# Designing a minibinder for a bacterial WXG100 protein

The target is a bacterial WXG100 family type VII secretion target.

Target sequence: MLSSVILFSAPRVGAAGRTGNAATPTSHRAERTDSMGLTLGLTPEEMRTLARQFTTKAGEVRAIEASITNLLEGTSWTGRRASEFRSAWNGPFRRSLAQLAEELDKNAGYINDVTTSTESALN

Starting binder: MTPEERKRLKRDLEELGERLDEAREIAEKSRRFRRFRKSAEVALIKDARASRDLEREFEREFGNE

Here is the predicted structure of the unmutated complex.
């Protein structure tokens, strides 16, 4: 996990050490999104950029999968190694890549939904 | 397989690996956010490994041309 273990556990010492710094009056009622954004270092715009990166990778994975599949279908490569290569590719790996691309798109949608809800609560 | 087809397959396999590695880096950033599903991260690792295995099989077949 990217440095987030400390963020999940949120060192109590840091929070306790700054209780005298009530200059951040929203800390206790800090909008859950602002608090998460500050803790994770991501603004709503950065969150949308992250979601877009997932969507872009999903499209790229799908495009490369199609290119490799077409090449393997169109080439005259035969023999035991060719059969094993095609079996590995056309069997589980293509399905895994298709499922992965779908998961990447779902994560992008989830991030966008959270970002939109966050922006609405913040107004 | 023609030399042109070998170059295309090699390039596509390399690009797939690179895109999967990039997707893993993006996934690691989103883990701090708690929004990336663990099943997708496990799939990314598995697919990146499978992609590298296929690259090695390709080089074993065609690397000594």

All structures and outcomes here are computed predictions, and none has been tested in the laboratory.

## The two helices against the target

What happens with tyrosine in place of the binder's Ala27 and lysine in place of Ala50?

Prediction: The mutant scores level with the starting binder, which remains the parent sequence. On helix 1, Tyr27 rests against target Phe54, which alanine only grazes. On helix 2, Lys50 meets target Phe93 just as alanine does. The added bulk brings no net benefit.

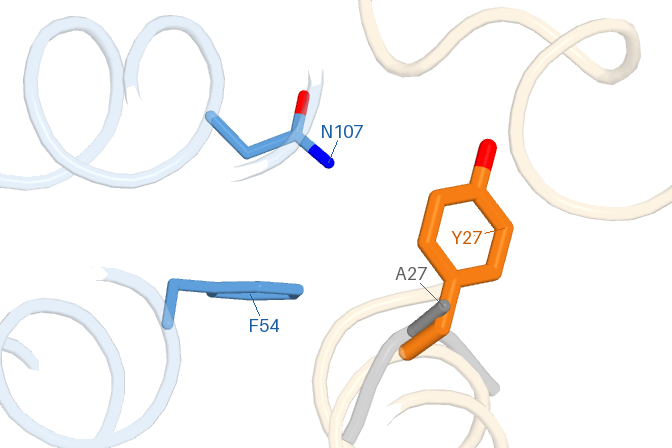
Tyrosine (orange) in place of binder Ala27 (gray), with target Phe54 and Asn107 in blue. Each close-up shows one of several predicted models, with close polar atoms joined by dashes; the text follows the consensus of the predictions, so the two can differ.

How does helix 2 take proline in place of Asp47 and methionine in place of Glu57?

Prediction: This mutant scores above the parent sequence, and both replacements carry forward. Pro47 gives up aspartate's hydrogen bond to target Ser96 but still touches that residue and reaches target Leu100. Met57 lies against target Glu84 and Phe85, whereas glutamate hardly reaches Phe85. Removing charges from a largely nonpolar surface may help, though neither replacement is tested alone here.

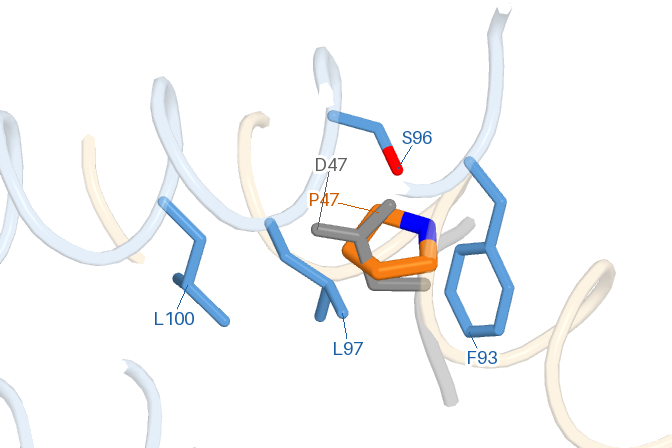
Proline in place of binder Asp47, with target Phe93, Ser96, Leu97 and Leu100.

What about tyrosine in place of both Asp12 and Pro47?

Prediction: The pair scores below the parent sequence and is dropped. On helix 1, Tyr12 reaches target Leu71 but loses target Ile64 and the hydrogen bond to Ser67. Tyr47 keeps proline's neighbours. The binder shifts, and its Ser39 loses hydrogen bonds to target Glu103 and Asn107, suggesting that the rings are hard to accommodate.

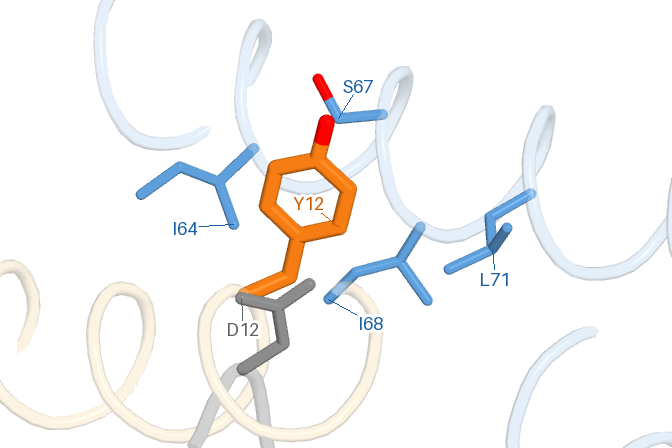
Tyrosine in place of binder Asp12, with target Ile64, Ser67, Ile68 and Leu71.

What follows from tyrosine in place of Leu13, tryptophan in place of Arg34 and phenylalanine in place of Glu61?

Prediction: The mutant scores below the parent sequence, which stays. Tyr13 still meets target Phe85, and Trp34, in the connecting loop, gains target Phe54, Asn107, Tyr110 and Ile111. Late in helix 2, Phe61 reaches target Glu84 and Phe85 but forfeits the hydrogen bond to Trp77. That loss, or the accompanying shift of the binder, may outweigh the new aromatic contacts.

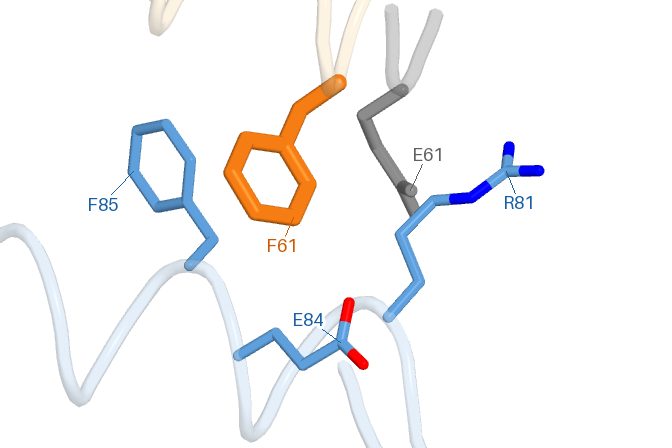
Phenylalanine in place of binder Glu61, with target Arg81, Glu84 and Phe85 and the old binder overlaid on the new pose.

How does the binder fare with leucine in place of Asp12 and valine in place of Ala40?

Prediction: It scores above the parent sequence and takes over that role. Leu12 stays against target Ser67 and Ile68 without aspartate's hydrogen bond. Early in helix 2, Val40 settles among target Phe54, Glu103, Leu104 and Asn107, where alanine makes only glancing contact. Moderate nonpolar bulk seems to suit one or both sites.

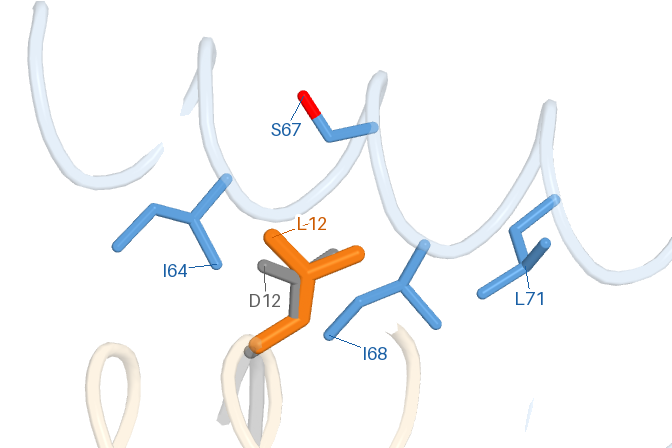
Leucine in place of binder Asp12, with target Ile64, Ser67, Ile68 and Leu71.

## The chain ends and the patch around target Phe93

What comes of glutamine in place of Ala50 and methionine in place of Phe62?

Prediction: The mutant scores about the same as the parent sequence and is not kept. Gln50 retains target Phe93 and adds a hydrogen bond to Ser96. At the end of helix 2, Met62 lets go of target Trp77, while binder Phe58 picks up that residue, perhaps compensating.

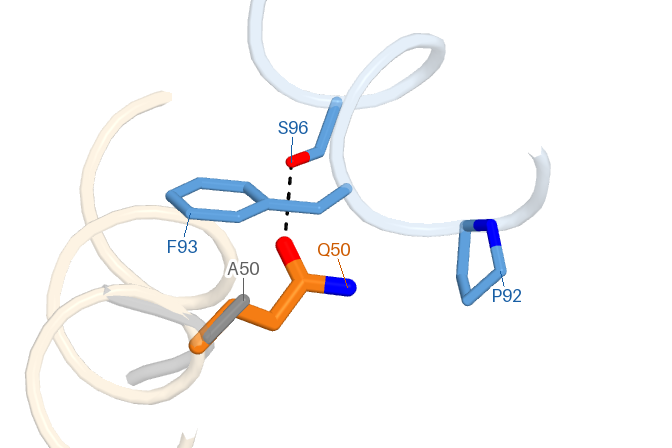
Glutamine in place of binder Ala50, with target Pro92, Phe93 and Ser96.

And with phenylalanine in place of Met1, leucine in place of Ile26 and glutamine in place of Arg60?

Prediction: Together they score below the parent sequence and are discarded. Phe1 keeps target Thr75 and Trp77 and adds a backbone hydrogen bond to Ser76. Leu26, on helix 1, keeps isoleucine's partners. Gln60 exchanges a like-charge approach to target Arg81 for a hydrogen bond. Binder Pro47 loses target Leu100, but the contacts do not clearly explain the decline.

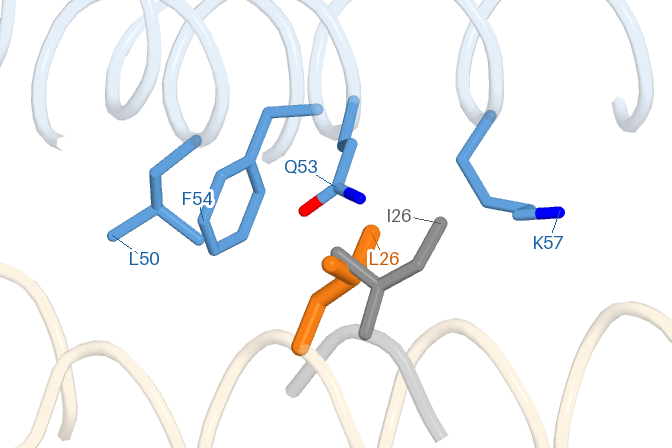
Leucine in place of binder Ile26, with target Leu50, Gln53, Phe54 and Lys57.

What is the effect of phenylalanine in place of Leu16 and glutamate in place of Pro47?

Prediction: The result scores on a par with the parent sequence, which is retained. Midway along helix 1, Phe16 holds target Ile64 and Leu97 but loses Phe93. Glu47 forms hydrogen bonds to target Ser96 and the backbone of Leu97. The binder shifts, and its Val40 leaves target Leu104, so gains and losses may cancel.

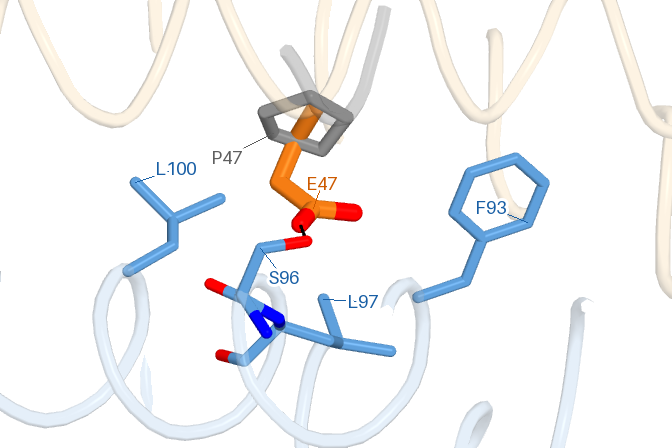
Glutamate in place of binder Pro47, with target Phe93, Ser96, Leu97 and Leu100.

Where do aspartate in place of Arg35 and methionine in place of Leu54 leave the design?

Prediction: It scores level with the parent sequence, and neither replacement is kept. In the loop, Asp35 loses arginine's contact with target Tyr110. On helix 2, Met54 keeps target Phe85, Trp89 and Phe93 and adds Ala88, so this aromatic cluster appears to accept either nonpolar side chain.

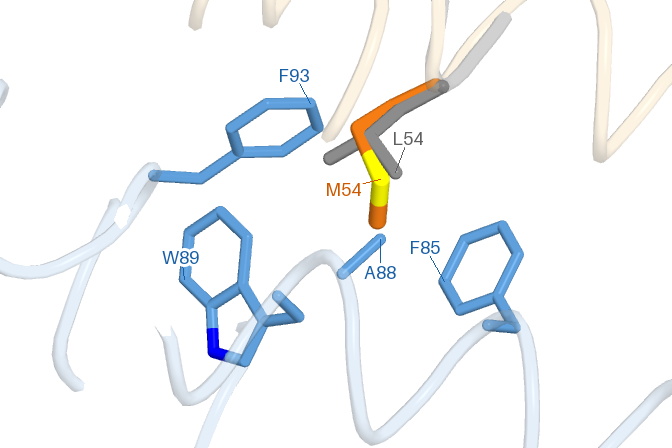
Methionine in place of binder Leu54, with target Phe85, Ala88, Trp89 and Phe93 and the old binder overlaid on the new pose.

## The connecting loop and its flanks

What happens with glutamate in place of Lys29, proline in place of Lys38 and alanine in place of Val40?

Prediction: The mutant scores much like the parent sequence, which stays. Glu29, on helix 1, loses target Leu50 and a hydrogen bond to Gln53. Pro38 brushes target Phe54 and Asn107, where lysine has no lasting contact. Ala40 covers less than valine but keeps target Leu104 and makes a backbone hydrogen bond to Asn107, possibly offsetting the losses.

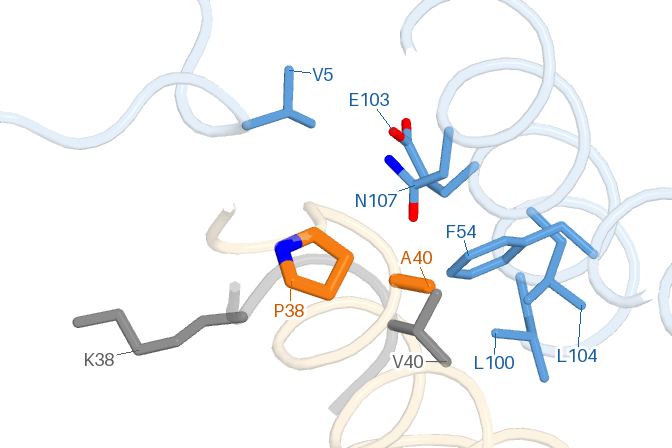
Alanine in place of binder Val40 and proline in place of Lys38, with target Phe54, Glu103, Leu104 and Asn107.

What if alanine in place of Val40 comes with glutamate in place of Met57?

Prediction: This combination scores below the parent sequence and is set aside. Ala40 now only skims the target, and Glu57 loses methionine's hold on target Glu84 and Phe85. Since the previous mutant tolerates Ala40, suspicion falls on Glu57, which target Glu84 could repel. Alanine sits differently in the two mutants, however, so the cause is uncertain.

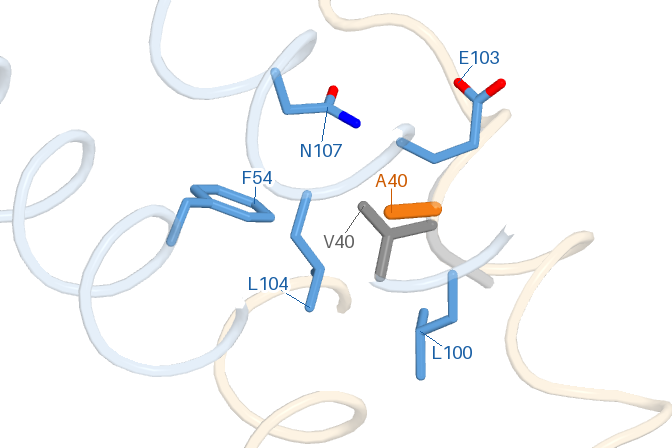
Alanine in place of binder Val40, with target Phe54, Leu100, Glu103, Leu104 and Asn107.

How do leucine in place of Arg34, methionine in place of Phe36 and glutamate in place of Arg60 perform?

Prediction: They score above the parent sequence, and all three carry forward. Leu34 gives a previously unengaged loop position a contact with target Ile111. Binder Met36 keeps target Tyr110 and Ile111 and adds Asn107. Binder Glu60 has little contact with target Arg81 but removes a positive charge from beside it. Closer loop packing, reduced repulsion or both could be responsible.

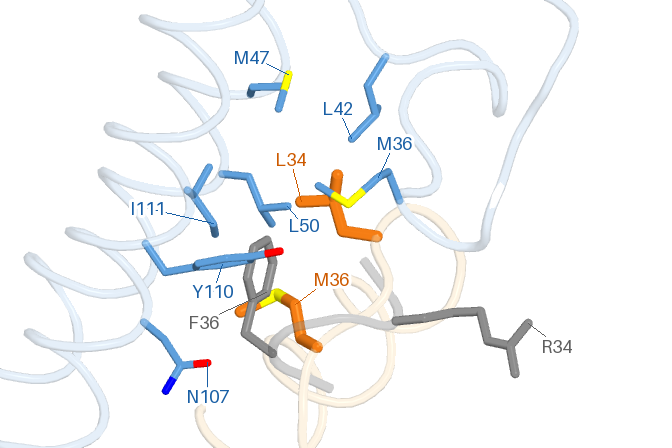
Methionine in place of binder Phe36 and leucine in place of Arg34, with target Met47, Asn107, Tyr110 and Ile111.

What about glutamate in place of Phe33, glycine in place of Ala50 and methionine in place of Glu55?

Prediction: The mutant scores even with the parent sequence and is not adopted. At the end of helix 1, Glu33 touches target Leu42 as phenylalanine does, suggesting that the ring is dispensable. Gly50 largely loses target Phe93, and position 55 makes no lasting target contact with either side chain.

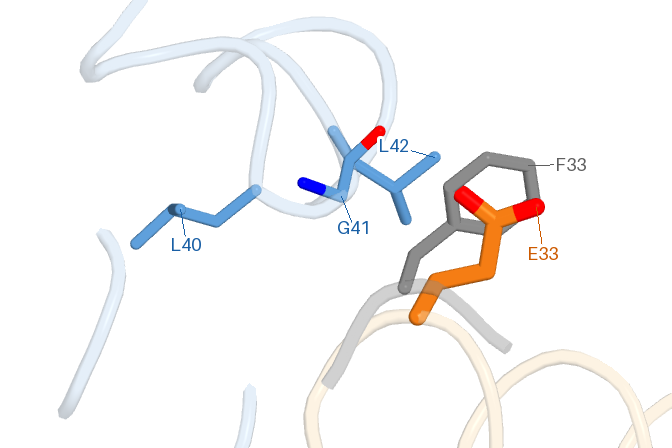
Glutamate in place of binder Phe33, with target Leu40, Gly41 and Leu42.

How does helix 2 respond to lysine in place of Val40 and proline in place of Phe58?

Prediction: The mutant scores far below the parent sequence and is dropped. Lys40 forms a hydrogen bond to target Asn107 but leaves Glu103 and Leu104, and neighbouring binder Ser39 loses its hydrogen bonds to the target. Pro58 gives up a faint contact with target Phe85. Lysine may be too long and polar for valine's site, and proline may disrupt the helix, but the effects cannot be separated.

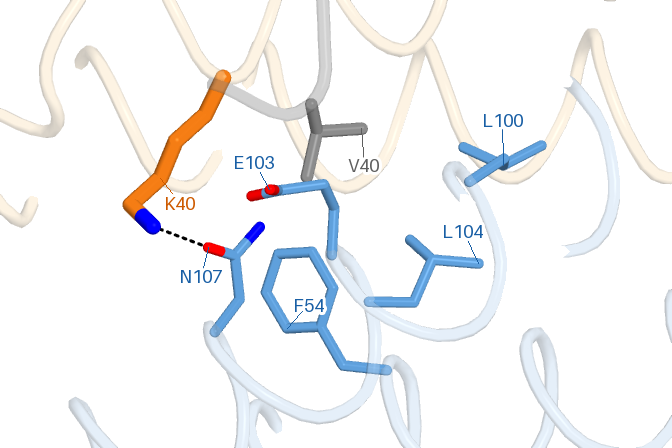
Lysine in place of binder Val40, with target Phe54, Leu100, Glu103, Leu104 and Asn107.

## Helix 1 beside target Gln53 and Phe54

What results from leucine in place of Ile26, glutamate in place of Phe33 and isoleucine in place of Ser51?

Prediction: The design scores about the same, so the parent sequence stands. Leu26 trades target Lys57 for Leu50 while keeping Gln53 and Phe54. Glu33 again meets target Leu42, and Ile51, on helix 2, touches target Phe93 as serine does. These similar contacts fit the unchanged outcome.

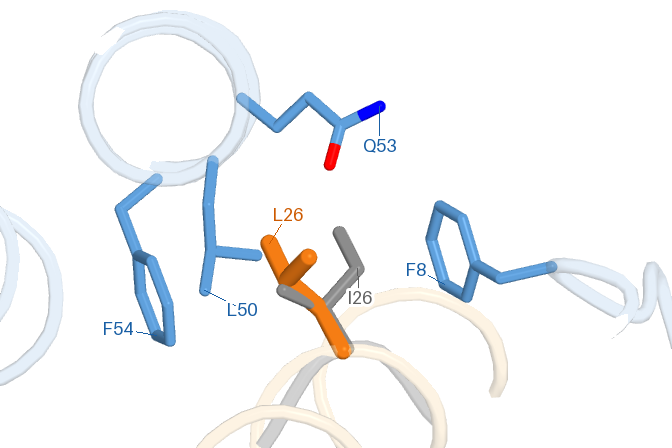
Leucine in place of binder Ile26, with target Phe8, Leu50, Gln53 and Phe54 and the old binder overlaid on the new pose.

And leucine in place of Ile26 together with glycine in place of Ala50?

Prediction: This mutant also scores level with the parent sequence and is not kept. Leu26 holds target Gln53 and Phe54 but loses Lys57, while Gly50 only grazes target Phe93. Neither diminished contact appears essential.

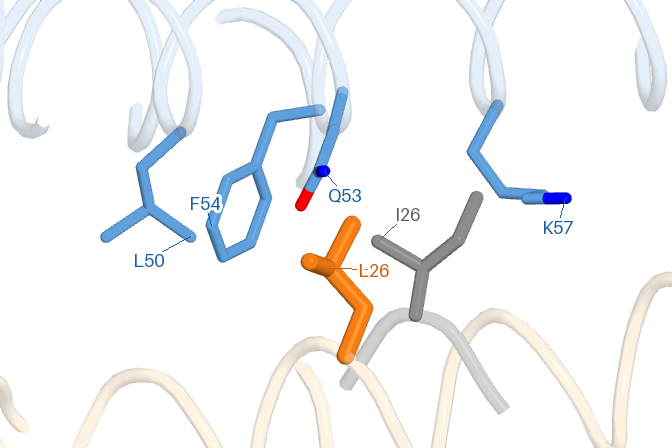
Leucine in place of binder Ile26, with target Leu50, Gln53, Phe54 and Lys57.

## The interface as a whole

The best design carries Leu12, Leu34, Met36, Val40, Pro47, Met57 and Glu60. It scores far above the starting binder, and its interface is predicted with confidence.

Final binder: MTPEERKRLKRLLEELGERLDEAREIAEKSRRFLRMRKSVEVALIKPARASRDLERMFEEEFGNE

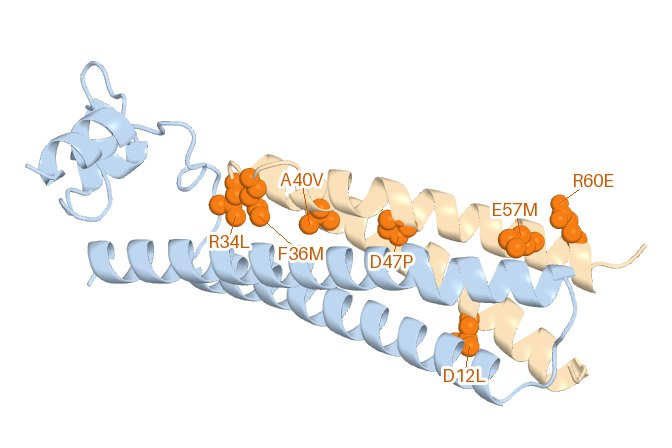
The final complex, with the target pale blue, the binder pale orange and side chains that differ from the start as orange spheres.

The predictions favor a mostly aliphatic face spanning both helices and the loop. On helix 1, binder Leu12, Leu13 and Leu16 cover target Ile64, Ile68 and the aromatic cluster of Phe85, Trp89 and Phe93, which binder Leu54 and Met57 meet from helix 2. Nonpolar loop residues at binder positions 34 and 36 suit target Ile111, and compact side chains at 40 and 47 fit beside target Leu104 and Ser96. Binder positions 33 and 50 are more permissive.

Around this core, the favored design keeps polar partners: binder Ser39 for target Glu103 and Asn107, binder Glu61 for target Trp77 and Arg81, and binder Arg19 and Glu22 for salt bridges to target Glu60 and Lys57.

Because the replacements come in groups, the cautions apply to combinations. The predictions disfavor tyrosines at binder positions 12 and 47, large rings at 13, 34 and 61, alanine at 40 with glutamate at 57, and above all lysine at 40 with proline at 58.